Scientist: A phenylalanine sits on a strand of our target, a DUF2693 domain-containing protein from Bacteroidales, in a site made of strands and loops. What does an 80-residue minibinder need there?

The target sequence is MFNQNRNKMKIDKSALFKVANAIYTGKKATSFSEALKMAWKAAKLQIALASGEVKFCYRKCNGEIREAVGTLKNMVVDKLTAFNGAAMYYFDIEKKGFRSFSVANLI

The starting binder is QSLEDILKEIIENRSFETALKIIDKILEKYKDKISKEGYEFLKEIIKNASKEEPDDSKKLVYRATLINIAQLIVKEVKKQ

Folding the sequences together gives this model.
Amino acid sequence: MFNQNRNKMKIDKSALFKVANAIYTGKKATSFSEALKMAWKAAKLQIALASGEVKFCYRKCNGEIREAVGTLKNMVVDKLTAFNGAAMYYFDIEKKGFRSFSVANLI
Amino acid sequence: QSLEDILKEIIENRSFETALKIIDKILEKYKDKISKEGYEFLKEIIKNASKEEPDDSKKLVYRATLINIAQLIVKEVKKQ
């Protein structure tokens, strides 16, 4: 059963380490410490997105920079997180749909 | 079988395009049990999602799209 929670999304340390491990084993960071820093930055973005509209930037797979306006407010996220492996998704307000990006590419 | 169970089964067992079409039909069936604003928002999300070209790299996005459409339908139907 999918769960929608009106409360603030919180950082789950287990989920944080899973994201960092996926970044590190995927060779997107040269140390686990760097991978954890990347995961933490994305987790803070997830919390901000849960509270409203957020402007942020990431590098797309084609190398182009996306200047996005997104939200996760009132959205159902899988297991209380917007992460799947080393990727993160959000609702893109300008594109009116969900998009994803690699956490390592978050600017 | 609850609406939640039906929608979960569709999401888990169908392609993105097929699941989206079935969910669109379910939304029409429940139109009178959903707020006008909720219905219009859901229709817009479904319309934009149906314009997506197949892309295996977007599997996460497709799943998030279907899950959130389904949960919004369930939420709107359960409103008192």

Colleague: All the structures and binding effects here come from computation rather than measurement. Each trial makes one or two swaps in the template, meaning the best binder so far.

Scientist: What does T65Q do, in the binder's fourth helix?

Colleague: The starting binder has no reliable placement on the target, so Thr65 has no known partners. The swap is predicted to diminish binding. The placement stays uncertain, leaving no contacts to explain why.

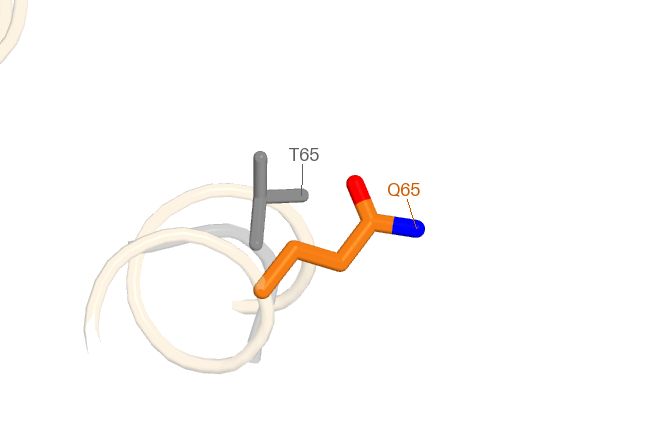
T65Q, with the old binder laid onto the new pose, the old side chain gray and the new orange; target residues, blue in close-ups, are too distant to appear here. The close-ups each come from a single predicted structure, whose polar contacts are dashed; the text counts only contacts that most of the models share.

Scientist: And N48F, in the third helix?

Colleague: Asn48 likewise has no assignable partners, and the modelled interaction gets weaker. With phenylalanine there is still no dependable pose, so the cause is unclear.

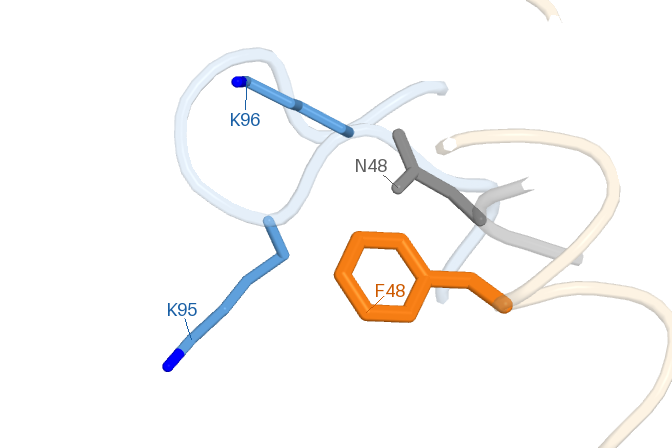
N48F beside target Lys95 and Lys96.

Scientist: How about V61Y with K78M, both in the fourth helix?

Colleague: What the old residues touch is unknown. This variant is predicted to bind more weakly. Its position is uncertain too, and neither swap can be singled out.

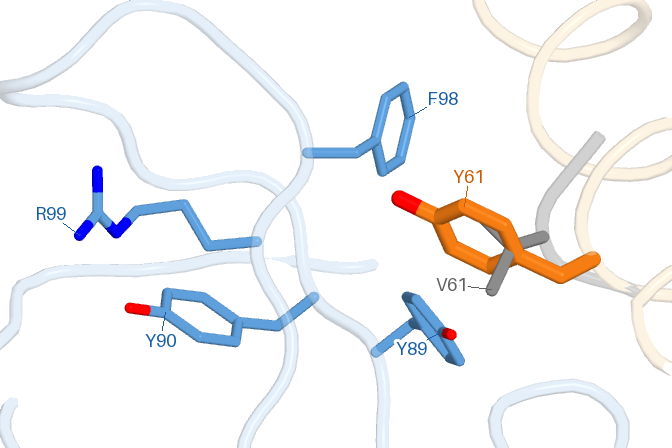
V61Y with target Tyr89, Tyr90, Phe98 and Arg99, the old binder laid onto the new pose.

Scientist: What happens with I45V, in the third helix?

Colleague: Ile45 has no contacts we can trust. Shortening it is predicted to boost binding greatly, and this becomes the template. The binder now has a defined pose, with Val45 against target Phe91. Valine keeps isoleucine's branched, hydrophobic character with one carbon fewer, which may let the helix settle closer to that ring.

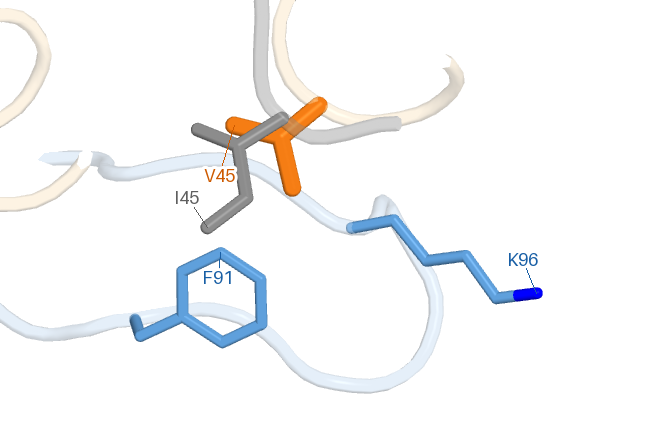
I45V beside target Phe91 and Lys96.

Scientist: Does R14K, in a binder loop, matter?

Colleague: Arg14 makes no lasting contact with the target, and predicted binding is essentially unchanged. The pose shifts, but Lys14 also finds no regular partner, which probably explains the tolerance. The template keeps arginine.

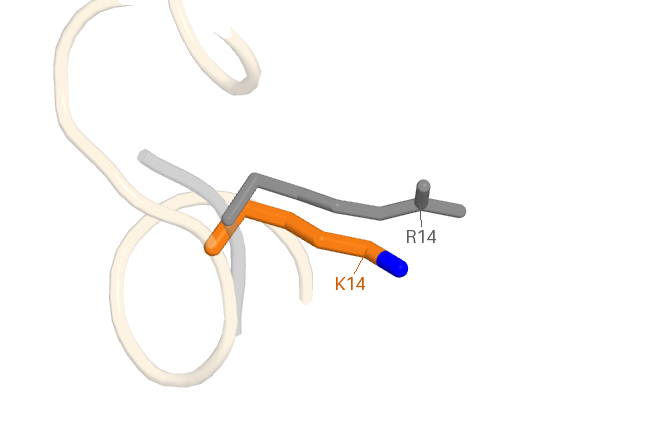
R14K, with no target residue near enough to draw.

Scientist: What about E44F, in the third helix?

Colleague: Glu44 lies against target Lys96 and forms a salt bridge with it. The swap is predicted to destabilize the complex severely. Phe44 still touches that lysine but cannot pair with its charge. The pose shifts, binder Val45 leaves target Phe91, and binder Asn48 loses its hydrogen bonds to the target backbone. The salt bridge may hold this whole stretch in register.

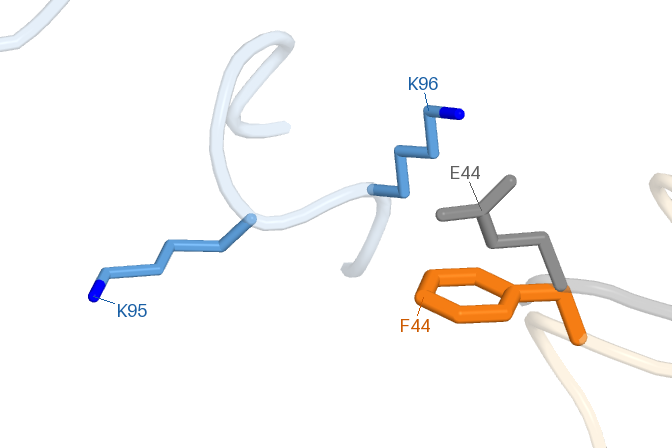
E44F beside target Lys95 and Lys96.

Scientist: Suppose the fourth helix takes T65G and N68Y together.

Colleague: Thr65 grazes target Phe98. Asn68 touches target Met75, Val76 and Phe98, and hydrogen-bonds to the Val76 backbone. The modelled interaction gets much weaker, and no reliable pose remains. Glycine may loosen the helix, or tyrosine may be too bulky to replace the small amide; this trial cannot separate them.

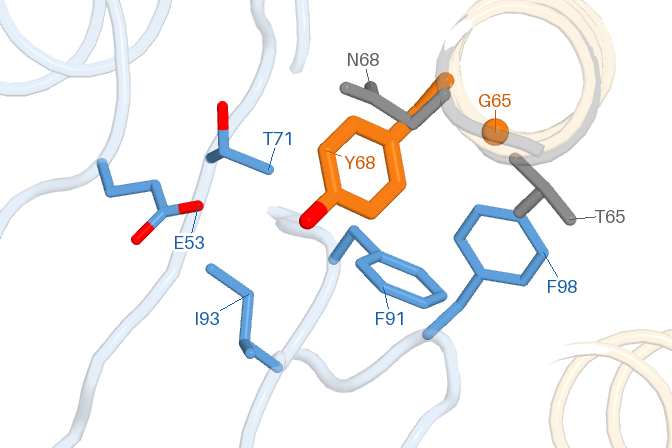
N68Y and T65G with target residues including Phe91, Ile93 and Phe98, the old binder laid onto the new pose.

Scientist: And N48Q, back in the third helix?

Colleague: In this template, Asn48 hydrogen-bonds to the backbone of target Lys95 and Lys96. The glutamine variant is predicted to bind far more weakly, and its placement becomes uncertain. Both side chains end in an amide, so reach is the likely issue: an extra carbon could carry the amide past its partners.

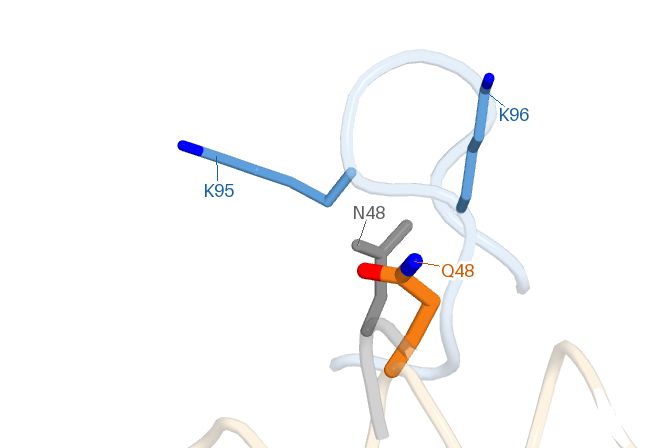
N48Q beside target Lys95 and Lys96.

Scientist: How does I67L fare, in the fourth helix?

Colleague: Ile67 rests against target Val76. Leucine is predicted to diminish binding, so isoleucine stays. Leu67 touches the same valine, and the contacts don't explain the difference.

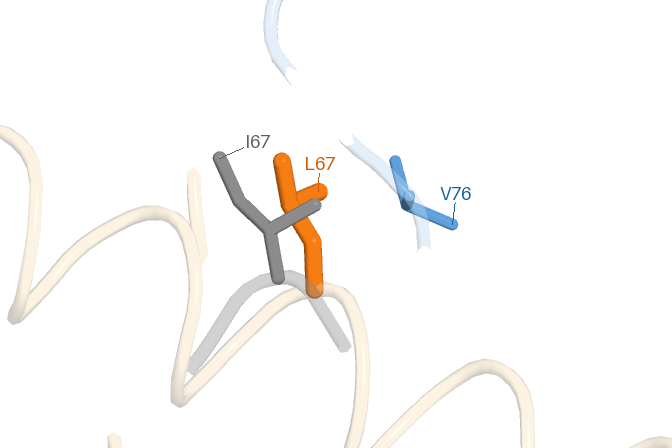
I67L beside target Val76.

Scientist: What do T65S and Q71Y do in that helix?

Colleague: Thr65 only brushes target Phe98, while Gln71 touches target Val76. Together the swaps are predicted to stabilize the complex substantially, and both enter the template. Ser65 still just brushes Phe98, whereas Tyr71 spans target Val76 and Phe2. Binder Glu53 also gains salt bridges to target Lys95 and Arg99. An aromatic ring joining two hydrophobic groups is a plausible benefit, but neither swap is tested alone.

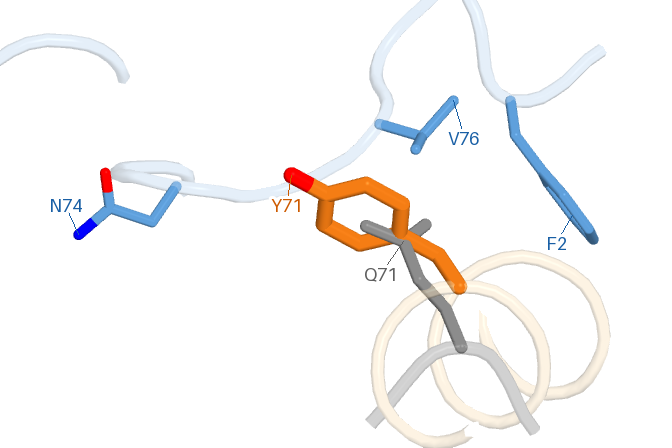
Q71Y with target Phe2, Asn74 and Val76.

Scientist: What about L42I, in the third helix?

Colleague: Leu42 has no persistent target partner. The modelled interaction stays about level, and the template keeps leucine. Ile42 has no such partner either, which may be why. Binder Tyr71 picks up a hydrogen bond to target Gln4, without evident benefit.

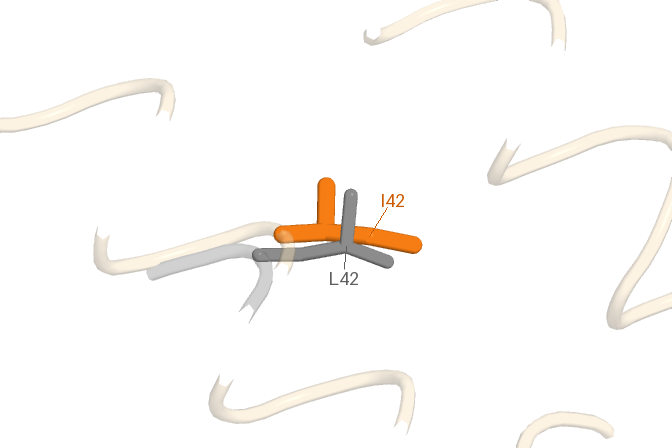
L42I, with no target residue within drawing range.

Scientist: And S65M, in the fourth helix?

Colleague: Ser65 makes only glancing contact with target Phe98. Methionine is predicted to diminish binding sharply. It does lie against target Phe98 and Arg99, but the pose shifts and, despite new contacts elsewhere, binder Glu53 loses its salt bridges to target Lys95 and Arg99. A long side chain here may push the binder out of a better arrangement.

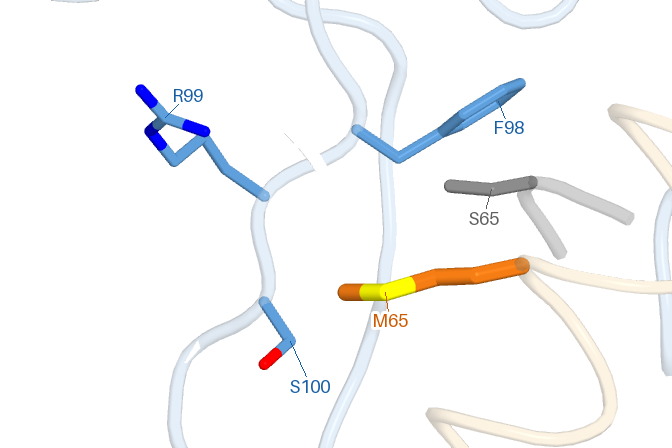
S65M beside target Phe98, Arg99 and Ser100.

Scientist: What does S57N do, in the loop before that helix?

Colleague: Ser57 uses its backbone to hydrogen-bond with target Ser100. The variant is predicted to bind more tightly and becomes the template. Asn57 rests against Ser100 without that bond. Binder Asp56 now hydrogen-bonds to the backbone of target Cys61, and binder Glu52 pairs with target Arg99 as binder Glu53 loses its salt bridges. The gain may come from the loop's overall rearrangement.

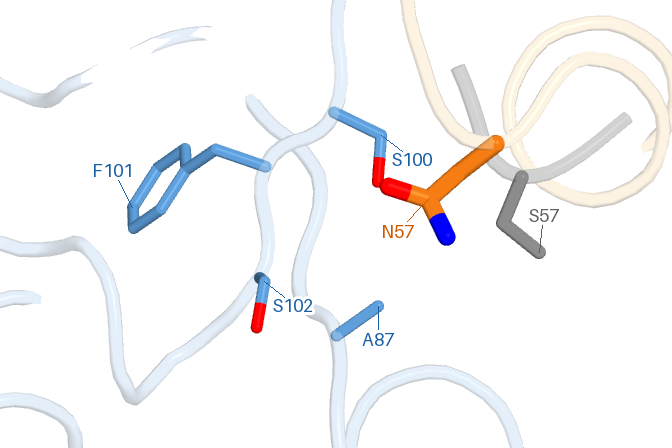
S57N with target Ala87, Ser100, Phe101 and Ser102.

Scientist: How is a charge received in the fourth helix, with I67K?

Colleague: Ile67 now touches target Phe2 and Val76. Predicted binding hardly changes, so the swap isn't kept. Lys67 retains Val76 and forms a salt bridge with target Asp78, but loses Phe2. Binder Glu4 and Ala70 also leave Phe2, and binder Lys8 leaves target Met1. The new charge pair may roughly offset the lost packing.

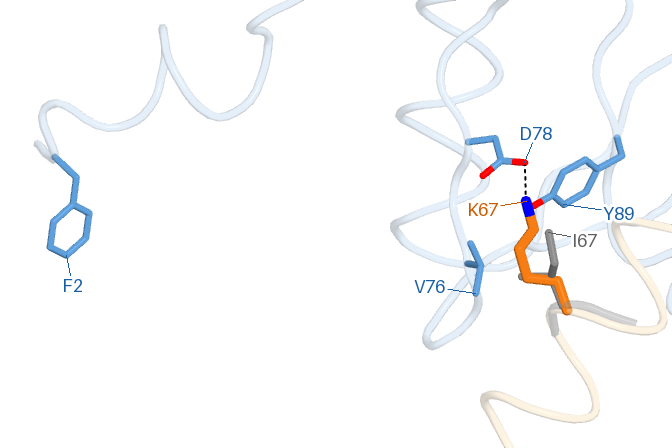
I67K with target Phe2, Val76, Asp78 and Tyr89.

Scientist: And L72A, further along the helix?

Colleague: Leu72 just skims target Asn74. The complex is predicted to be about equally stable, and the template stands. Ala72 has no regular target contact, and the binder loop trades some partners for others. The leucine probably contributes little to the interface.

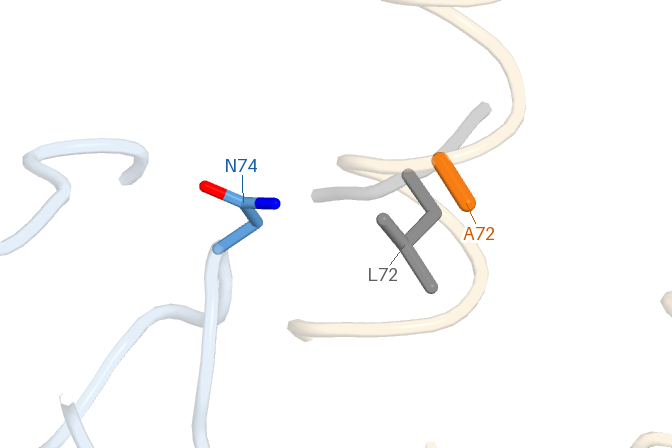
L72A beside target Asn74.

Scientist: What comes of Y39F with F41E, in the third helix?

Colleague: Tyr39 has no sustained target contact, while Phe41 sits against target Phe91. The pair is predicted to destabilize the complex greatly. Neither new residue holds on to the target, and several contacts with target Met1 and Phe2 disappear. Replacing an aromatic partner of Phe91 with a charge seems the likelier cause, though Y39F cannot be excluded.

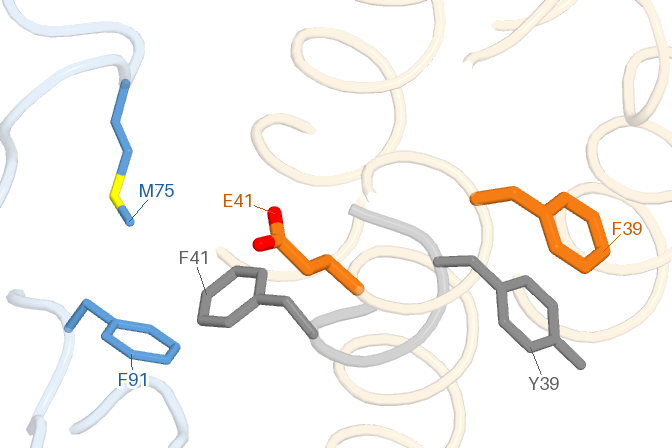
F41E and Y39F with target Met75 and Phe91.

Scientist: How about N57Y in the loop, plus V61M in the fourth helix?

Colleague: Asn57 touches target Ser100, and Val61 lies across target Phe98, Arg99 and Ser100. The modelled interaction gets far weaker. The binder adopts a different pose, with Tyr57 hydrogen-bonding to the backbone of target Thr81 and Phe83, and Met61 meeting target Tyr89 and Phe98. One or both larger side chains may not fit the earlier seat along the strand.

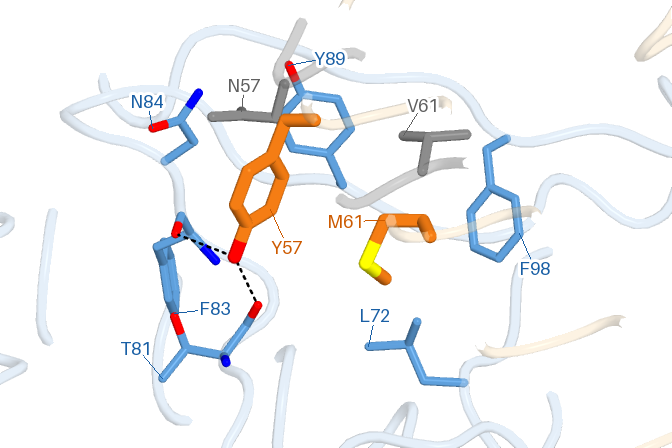
N57Y and V61M with target residues including Thr81, Phe83, Tyr89 and Phe98, the old binder laid onto the new pose.

Scientist: And I67L with N68Q, in the fourth helix?

Colleague: Ile67 touches target Phe2 and Val76; Asn68 contacts target Val76 and Phe98 and bonds to the Val76 backbone. This variant is predicted to bind much more weakly. Leu67 loses its partners, while Gln68 keeps the hydrogen bond and lies against target Met75 and Phe98. The binder's loop contacts also rearrange. Poorer packing around Val76 is a possible cause. I67L alone was unfavorable in an earlier template, so glutamine can't be assigned all the blame.

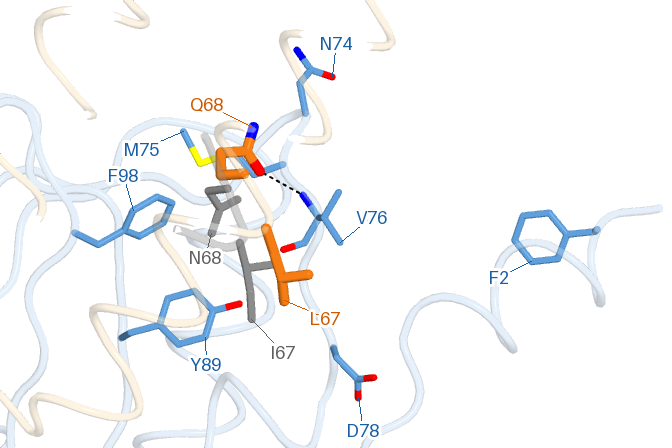
N68Q and I67L with target residues including Phe2, Met75, Val76 and Phe98.

Scientist: Which design comes out best overall?

Colleague: The one carrying I45V, S57N, T65S and Q71Y. It has a confidently modelled interface and is predicted to bind far more tightly than the start.

Its sequence is QSLEDILKEIIENRSFETALKIIDKILEKYKDKISKEGYEFLKEVIKNASKEEPDDNKKLVYRASLINIAYLIVKEVKKQ

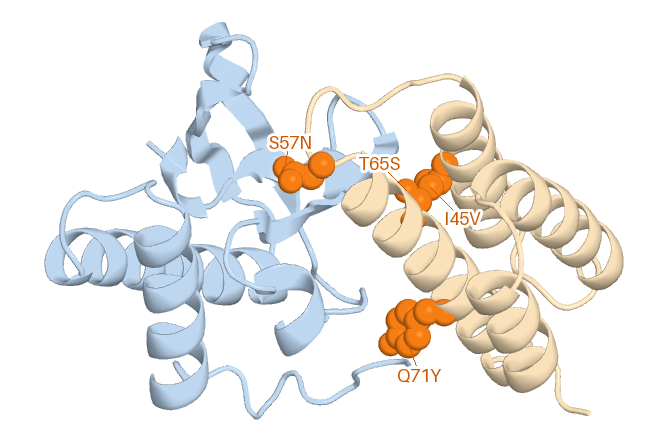
The whole final complex, with the target pale blue, the binder pale orange and the side chains that differ from the start as orange spheres.

Scientist: So what does this target want from a binder?

Colleague: In the binder's third helix, the predictions favor hydrophobic cover for target Phe91, from Phe41 and a compact Val45. Beside them, they favor an acidic Glu44 facing target Lys96 and the short amide of Asn48 bonding to the target backbone.

In the fourth helix, they favor modest side chains near target Phe98: Val61, Ala64, Ser65 and Asn68, which also bonds to the backbone of target Val76. Binder Ile67 and an aromatic Tyr71 cover target Phe2 and Val76. In the preceding loop, Asn57 is favored, with binder Glu52 and Asp55 pairing with target Arg99 and Lys60. Support for binder positions 41, 61, 68 and 71 comes from paired swaps, and for 52, 55 and 64 from modelled contacts alone.

The predictions argue against lengthening binder residues 48 or 65, putting leucine at 67, replacing the acid at 44 with an aromatic ring, or enlarging 57 and 61 together. A bigger side chain can touch more of this target and still be predicted to diminish binding.